# Side-chain replacements in a nanobody against a RelE/ParE family toxin

The target is a type II toxin-antitoxin system RelE/ParE family toxin from Planctomycetota, possibly one domain of it: MRFHVRTLSRADRDVHGILSYIAEHSKEGATAWARAYDNALARLEKSADSFPFAIENEYVDFEVREILFKTRRGLVYRALFTIRETTVYVLHVRGPGQNLLDENELRRPK

The starting nanobody, numbered sequentially along the chain, is: EVQLVESGGGVVQPGGSLRLSCVASRISFSLFQMAWYRQTPGNQRDWLATITVKGKTNYADSVKGRFTVSRDNAKNTVYLQMNSLRPEDTALYYCRDDIIDYWGQGTLVTVSS

Structure prediction before any mutation:
Amino acid sequence: MRFHVRTLSRADRDVHGILSYIAEHSKEGATAWARAYDNALARLEKSADSFPFAIENEYVDFEVREILFKTRRGLVYRALFTIRETTVYVLHVRGPGQNLLDENELRRPK
Amino acid sequence: EVQLVESGGGVVQPGGSLRLSCVASRISFSLFQMAWYRQTPGNQRDWLATITVKGKTNYADSVKGRFTVSRDNAKNTVYLQMNSLRPEDTALYYCRDDIIDYWGQGTLVTVSS
């Protein structure tokens, strides 16, 4: 089944911050990360409903799922998303060591 | 490897128009703010226009009202529409992303009387 993926403003800011941080140290690393993120979004387009619920789902009043993705260097990032009909809304992108989101940070898209 | 390729340059009369394109391979433009620059021999590259991820645009005073930047993320392409061209617009034109700092080889625009 196909989904239409939309990234929300907070997720876009998260991505820009991660890319900027990596690019200060490595152009090749930032490029690899961008490709890994694009590949994660493409996997959501194909089968977003096959990915597990995020642990944050226990703390908020709507369905939140996660997709994990990484580059060859082993650092794992997570994108938090929700599905509404055939649309995927990417809510946040989190790096390693970042805390779980709570109900004040993780909000249902309108 | 990542490549940014500018095209659409050429020779045009003053007052004419050209549309430049910038296409990326192996990386998606949708994640990046994109910008156009131009350069004449012996000078630094001058910023002309920026288009954000969300599509908001900003222009240098020298081109405002004459140039329009746009993006088509489905085609992984950024455009620069240049109208009312002047001889001083003669330059090599480049596109550039805002984060990783890739540059293309440029496309030459010549405005000759």

Every structure and outcome here comes from computation, and none has been measured in an assay.

Step 1. For binding to the target, Ile27Asn with Ser28Tyr is predicted to be very harmful. In the parent sequence, CDR1 residue Ile27 rests against the target's Thr31, while Ser28 only grazes its Asp38. The variant cannot be placed reliably. Losing a nonpolar contact or adding a bulky ring could be responsible, but the two arrive together. Neither is kept.

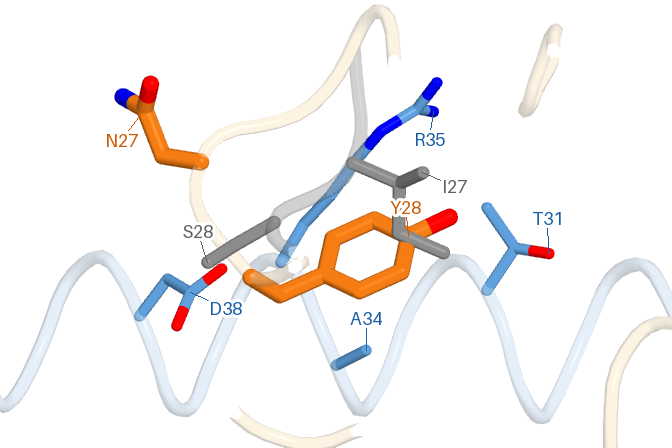
Ile27Asn and Ser28Tyr laid onto the parent's pose near target Thr31, Ala34, Arg35 and Asp38, with old side chains gray, new ones orange and target residues blue. The close-ups each come from a single predicted structure, whose polar contacts are dashed; a bond that most other predictions lack is treated as absent in the text.

Step 2. With Asp98Ser and Ile99Leu in CDR3, predicted binding deteriorates sharply. Ile99 lies against His16, Leu19 and Ser20 on a target helix, and Asp98 just brushes that histidine. One replacement removes a charge and the other moves a side-chain branch. With no dependable pose for the variant, we cannot tell which matters, and the parent stays.

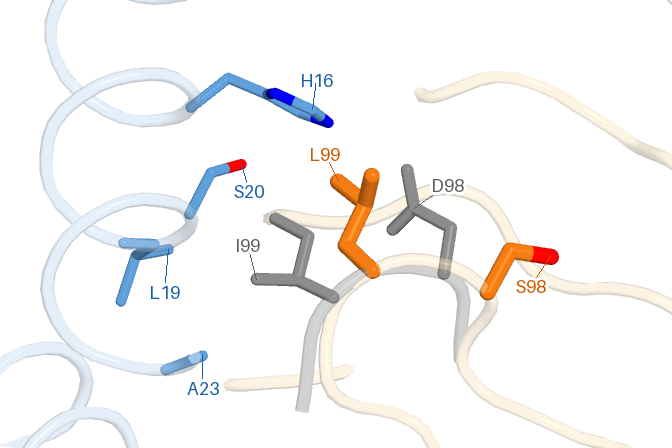
Asp98Ser and Ile99Leu laid onto the parent's pose, with target His16, Leu19, Ser20 and Ala23.

Step 3. The model suggests that Ser28Gly with Asp101His leaves affinity lower than before. The parent's Ser28 has only a marginal contact with target Asp38, and its Asp101 makes a backbone hydrogen bond with target Lys27. Glycine may loosen CDR1, or histidine may sit poorly in CDR3, but the variant's pose is too uncertain to say. Both are dropped.

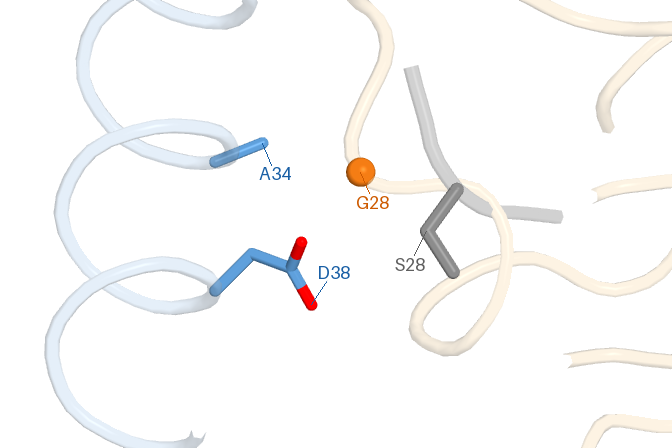
Ser28Gly beside target Ala34 and Asp38.

Step 4. With Ile99Tyr alone, the binder is expected to bind much less readily. The isoleucine covers the target's His16, Leu19 and Ser20, whereas the tyrosine variant finds no convincing position on the target. This parent evidently does not accommodate the replacement, though there are no new contacts to show why. Ile99 remains.

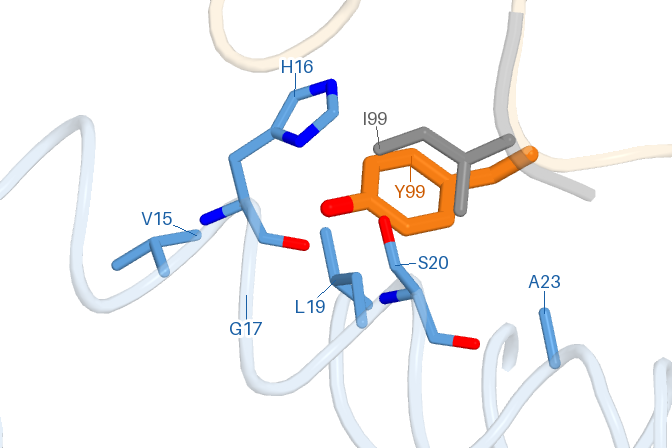
Ile99Tyr laid onto the parent's pose, near target His16, Leu19, Ser20 and Ala23.

Step 5. The Asp101Thr variant roughly keeps its predicted affinity. The backbone hydrogen bond with target Lys27 fades to a light touch, and the binder's Tyr102 loses its hydrogen bond to target Thr31. Meanwhile, the binder's Phe32 meets target Ala34 and its Lys54 hydrogen-bonds to target Thr7. These gains and losses may simply cancel, and the parent is retained.

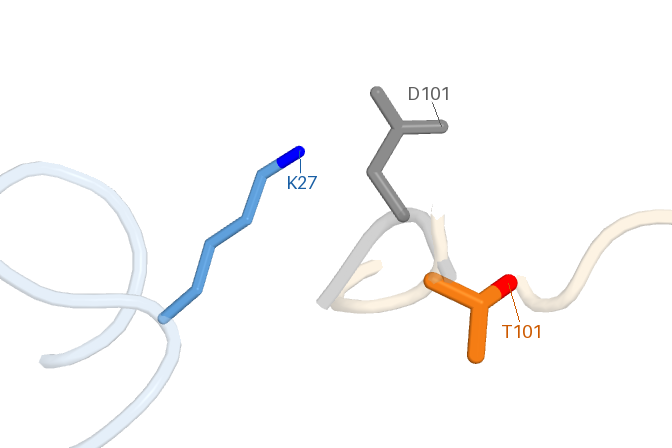
Asp101Thr next to target Lys27.

Step 6. Asp98Gly is computed to do severe harm to binding, and is discarded. Asp98 hardly reaches the target's His16, yet without it the model cannot settle on a pose. So slight a contact does not explain the loss. I would infer that the acidic side chain helps to organize CDR3, or that glycine leaves the loop too flexible.

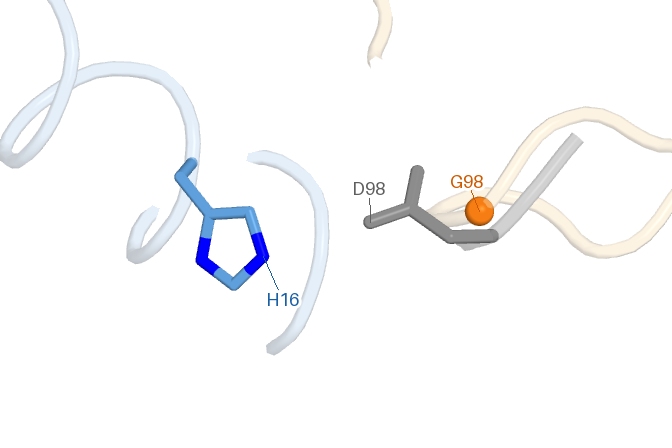
Asp98Gly near target His16.

Step 7. After Leu31Phe and Lys54Asp, modelled binding is essentially unchanged. The binder's Leu31 contacts target Ala34 and Tyr37; the larger phenylalanine keeps Tyr37 and trades Ala34 for Val15, Leu19 and Asp38. In CDR2, Lys54 only skims target Ser9, whereas Asp54 forms a salt bridge with target Arg13, and neighboring Val53 settles against the target's Arg13 and His16. Against that, the binder's Arg26 loses its backbone hydrogen bond with target Arg35, and Ile100 and Asp101 lose their hold on target Lys27. The interface seems rearranged for no net gain, so the parent stands.

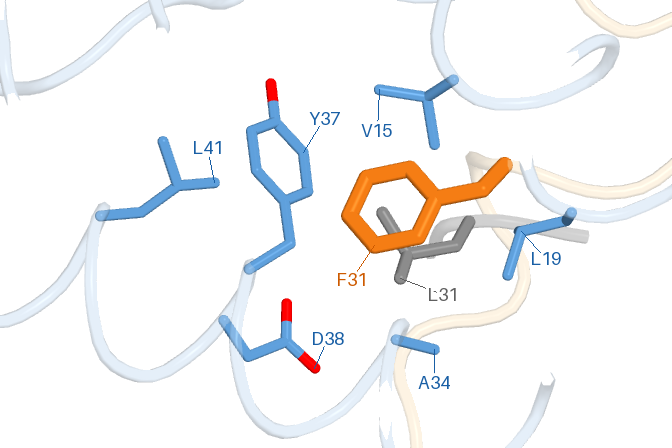
Leu31Phe among target Val15, Leu19, Ala34, Tyr37 and Asp38.

Step 8. The model puts affinity higher than before with Ser30Arg and Asp98Glu. Ser30 has no consistent partner, but the long, positive arginine reaches target Asp38 and makes a salt bridge. Glu98 keeps the negative charge while giving up the faint contact with target His16. The binder's Ser28, Phe32 and Lys54 gain contacts with target Asp38, Ala34 and Thr7, respectively, and its Arg26 no longer sits close to the like charge of target Arg35. The salt bridge is an attractive explanation, although this step cannot separate the replacements. Both enter the parent sequence.

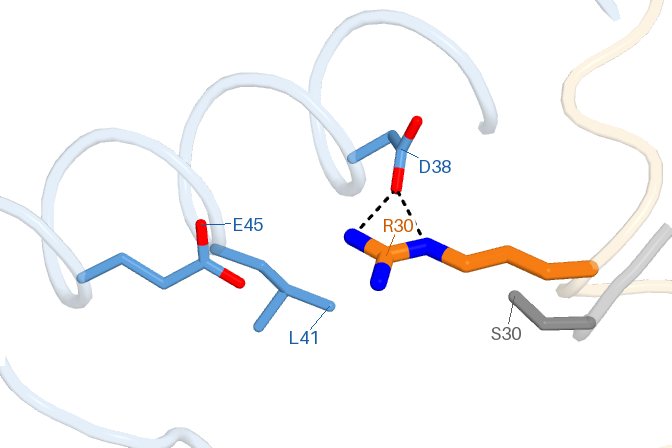
Ser30Arg with target Asp38, Leu41 and Glu45.

Step 9. Carrying Asn58Asp and Asp101Thr, the binder is predicted to bind more readily. Position 58 in CDR2 has no steady contact with the target before or after, and Thr101 preserves the backbone hydrogen bond with target Lys27, which need not depend on the side chain. The contacts do not explain the improvement. Asp101Thr was neutral in step 5, but in a different parent, so we cannot assign the gain to Asp58. Both are carried forward.

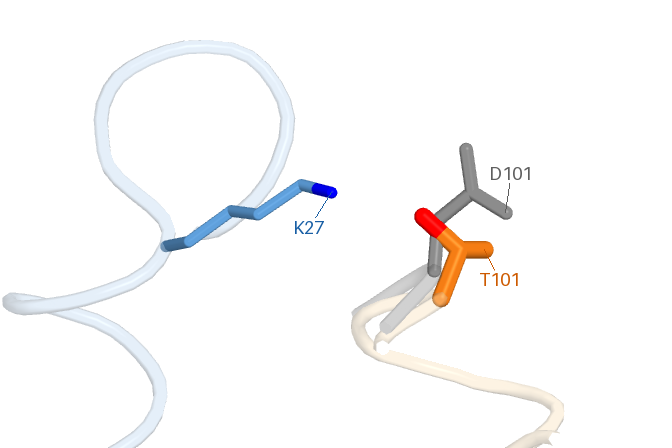
Asp101Thr beside target Lys27.

Step 10. Ser28Asp with Tyr102Thr is very damaging to predicted binding, and the pair is rejected. In the parent, Ser28 now nestles against target Ala34 and Asp38, while Tyr102 leans on target Lys27 and hydrogen-bonds to target Thr31. The variant has no trustworthy pose. Either replacement could be at fault: aspartate would bring a negative charge up to the target's Asp38, and threonine lacks the reach and flat surface of tyrosine.

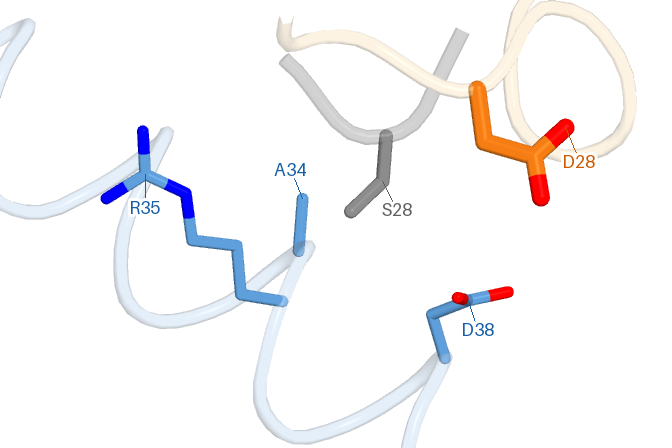
Ser28Asp near target Ala34, Arg35 and Asp38.

Step 11. With Arg30Ser and Ile99Leu, computed binding falls steeply. The parent's Arg30 by now bridges to both Asp38 and Glu45 of the target, which a short, neutral serine could not do, and Ile99 contacts target His16 and Leu19. No reliable complex emerges. Lost charge pairing is a plausible cause, but Leu99 was also present in the large loss at step 2. The parent is unchanged.

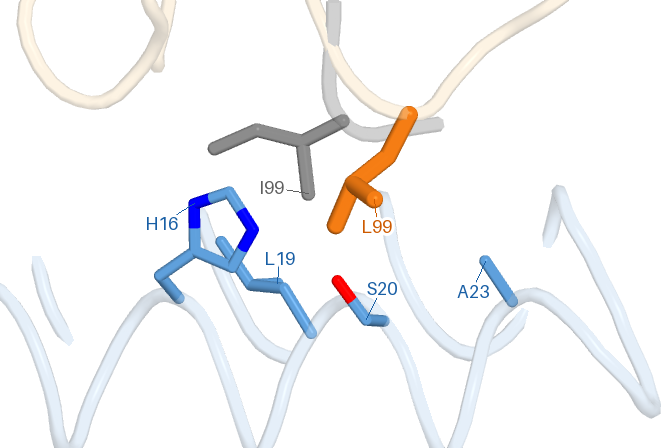
Ile99Leu laid onto the parent's pose, beside target His16, Leu19, Ser20 and Ala23.

Step 12. The model suggests that Leu31Phe by itself lowers affinity. The ring keeps target Tyr37, leaves Ala34, and extends to Asp38 and Leu41. The binder's Ile27 and Ile99 pick up target Thr31 and Ser20, but its Ser28 comes away from target Ala34 and Asp38, and Arg30 loses the salt bridge to target Glu45. The larger side chain probably disturbs its CDR1 neighbors, whose contacts were largely absent from the parent of step 7. Leucine stays.

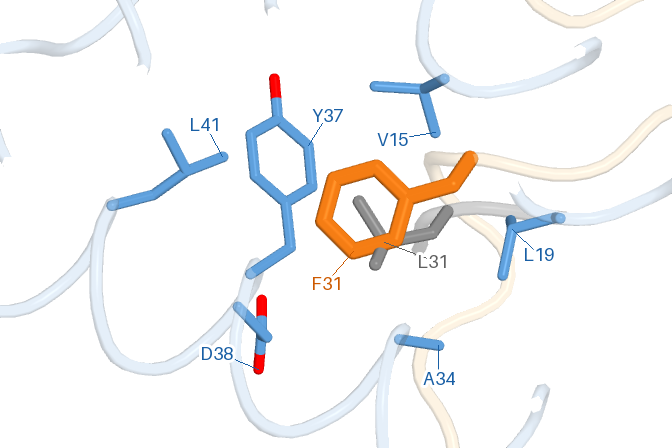
Leu31Phe with target Ala34, Tyr37, Asp38 and Leu41.

Step 13. Given Ile99Tyr, the binder is now expected to bind more readily. Tyrosine contacts the same target residues as isoleucine, His16 and Leu19, perhaps covering them better with its flat ring. In CDR1, Leu31 gains target Asp38 and Ser28 loses target Ala34. The same replacement caused a large predicted loss in step 4, before Arg30, Asp58, Glu98 and Thr101 were present. Its value thus depends on the rest of the binder, though the contacts do not reveal on which part. Tyr99 joins the parent sequence.

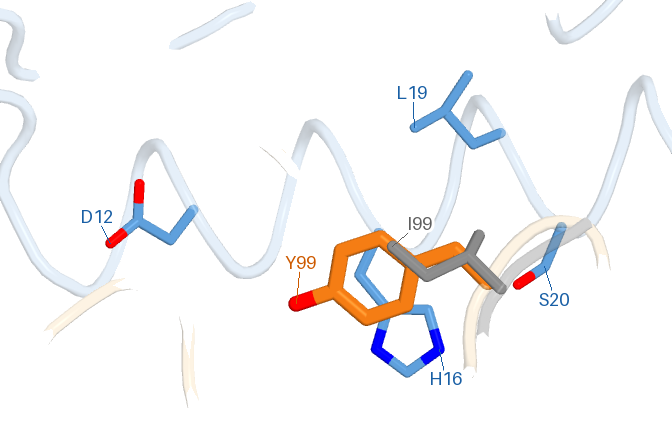
Ile99Tyr with target Asp12, His16, Leu19 and Ser20.

Step 14. The variant with Ser28Trp and Tyr99Gln loses a great deal of predicted affinity. The pose shifts: Trp28 lies on target Thr31, where the serine lay against Asp38, and Gln99 exchanges the contacts with target His16 and Leu19 for a hydrogen bond to Ser20. The binder's Arg26 and Ile27 move onto target Asp38, the arginine through a salt bridge, and Ile27 also meets target Ala34. However, Arg30, Leu31 and Phe32 lose the target's Glu45, Asp38 and Ala34, respectively. The new arrangement appears a poor substitute, whichever replacement drives it, and is not kept.

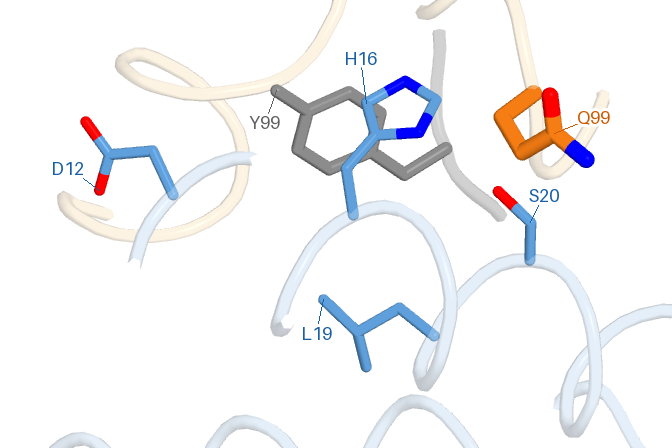
Tyr99Gln near target His16, Leu19 and Ser20.

Step 15. Arg26Ile with Ser28Asp is predicted to be highly detrimental, and no well-defined complex results. The parent's Arg26 only brushes target Thr31 and Arg35, while Ser28 sits against target Asp38. As in step 10, repulsion between the new aspartate and the target's Asp38 is a reasonable suspect, but again a second replacement clouds the picture. Neither goes forward.

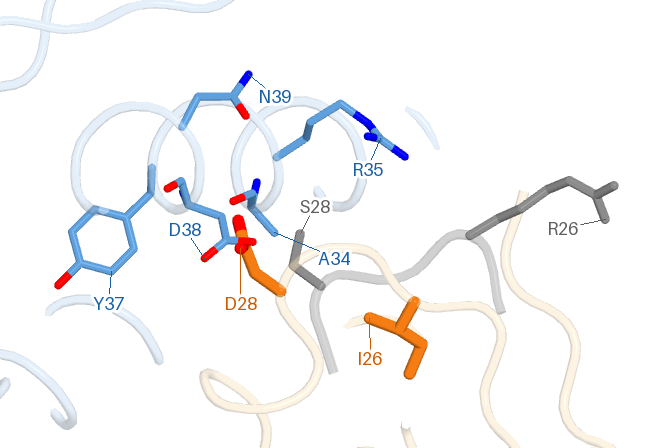
Arg26Ile and Ser28Asp laid onto the parent's pose, near target Ala34, Arg35 and Asp38.

Step 16. Under Ser28Ile and Ile100Leu, modelled binding deteriorates markedly. Ile28 extends the serine's contact with target Asp38 to Ala34 and Arg35. But where Ile100 fits among the target's Ala23, Lys27, Ala30 and Thr31, leucine holds only Lys27, adding a backbone hydrogen bond there. The binder's Tyr99 gains a hydrogen bond to target His16, and Thr101 bonds to target Lys27 in a different way, while Arg30 loses target Glu45 and Phe32 loses target Leu19. Leucine may be the wrong shape for this patch, or Ile28 may displace CDR1. The parent is kept.

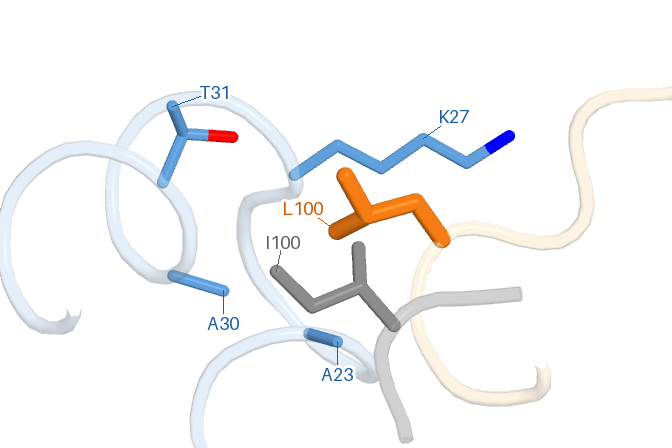
Ile100Leu among target Ala23, Lys27, Ala30 and Thr31.

Step 17. The model leaves affinity far lower with Arg26Lys and Tyr99Lys. Lys26 grazes target Thr31 and Arg35 just as the arginine does. Lys99 still lies along target His16 and Leu19, adds Ser20, and hydrogen-bonds to His16 and Ser20. The contacts therefore do not account for the loss. A flexible, charged chain may be a costly substitute for a ring on this partly nonpolar surface, but Lys26 cannot be excluded. Both are set aside.

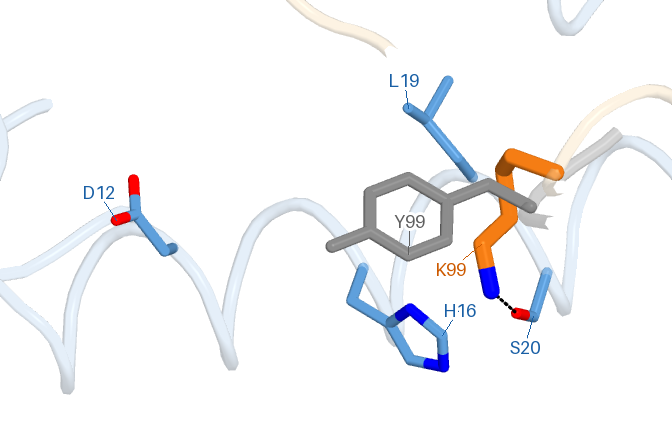
Tyr99Lys with target His16, Leu19 and Ser20.

Step 18. With Arg26Asn and Glu98Tyr, the binder is computed to bind far less readily, and its placement becomes uncertain. Both parent residues are peripheral, Arg26 just reaching target Thr31 and Arg35, and Glu98 just reaching target His16. The result agrees with steps 2 and 6 in suggesting a role for an acid at position 98, although Asn26 may contribute. The parent stays.

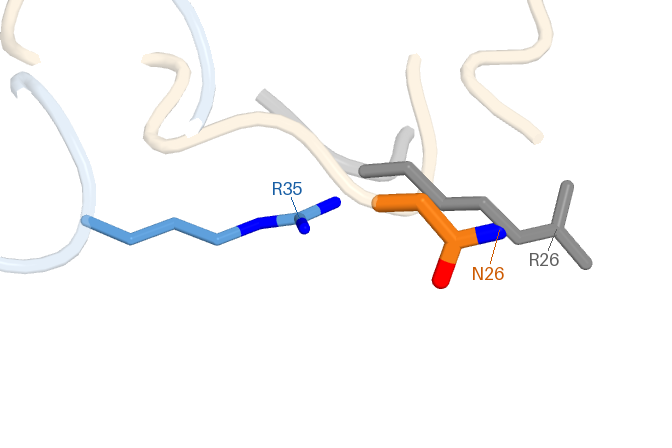
Arg26Asn near target Arg35.

Step 19. The Tyr99Met variant loses affinity in the prediction. Methionine retains the tyrosine's contacts with target His16 and Leu19 and also reaches Val15, so the loss is not for want of neighbors. With only one replacement made, I would infer that in this parent a rigid aromatic ring suits the helix surface better than a flexible nonpolar chain. Tyr99 is retained.

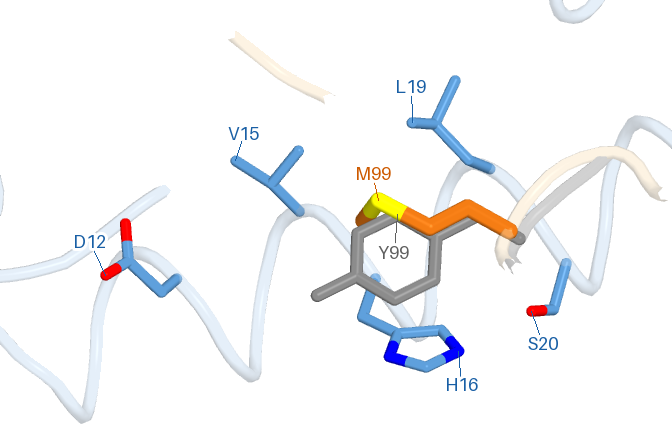
Tyr99Met with target Val15, His16 and Leu19.

The best design is the one from step 13, carrying Ser30Arg, Asn58Asp, Asp98Glu, Ile99Tyr and Asp101Thr. It is predicted to bind far better than the starting nanobody, with moderate confidence in the modelled interface.

Its sequence is: EVQLVESGGGVVQPGGSLRLSCVASRISFRLFQMAWYRQTPGNQRDWLATITVKGKTDYADSVKGRFTVSRDNAKNTVYLQMNSLRPEDTALYYCRDEYITYWGQGTLVTVSS

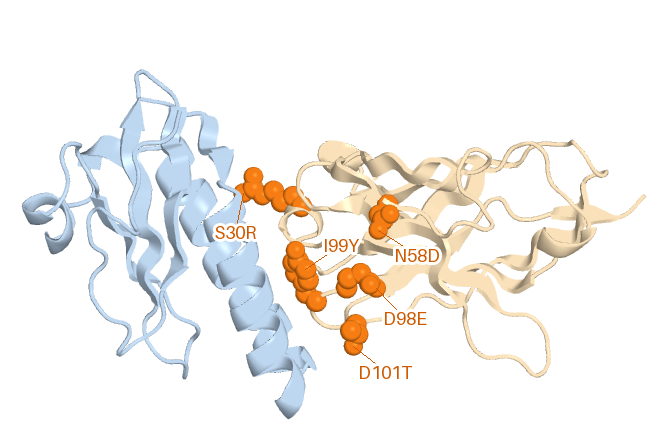
The final complex, with the target pale blue, the binder pale orange and side chains that differ from the start shown as orange spheres.

The predictions favor a binder that lays CDR1 and CDR3 against the target's helices. In CDR1, they favor a long, positive side chain at position 30, where arginine pairs with target Asp38 and Glu45. Beside it sit a small serine at 28, against target Asp38, and leucine in preference to phenylalanine at 31, against target Ala34, Tyr37 and Asp38. Phe32 spans target Leu19 and Ala34, and CDR2 contributes Lys54, which hydrogen-bonds to target Thr7 and pairs with Asp12.

In CDR3, they favor an aromatic ring at 99 over target His16 and Leu19, though only once the other retained replacements are present. Isoleucine at 100 fits the patch of target Ala23, Lys27, Ala30 and Thr31, position 101 makes a backbone hydrogen bond with target Lys27, and Tyr102 engages target Lys27 and Thr31. An acid at 98 appears worth keeping despite its scant contact.

The predictions argue against glycine at 98 and methionine in place of Tyr99. Less firmly, since these came only in pairs, they also disfavor acidic or bulky residues at 28, leucine at 99 or 100, glutamine or lysine at 99, and shortening Tyr102. Above all, they favor keeping the established contacts of both loops together, since new contacts won at their expense brought no predicted gain.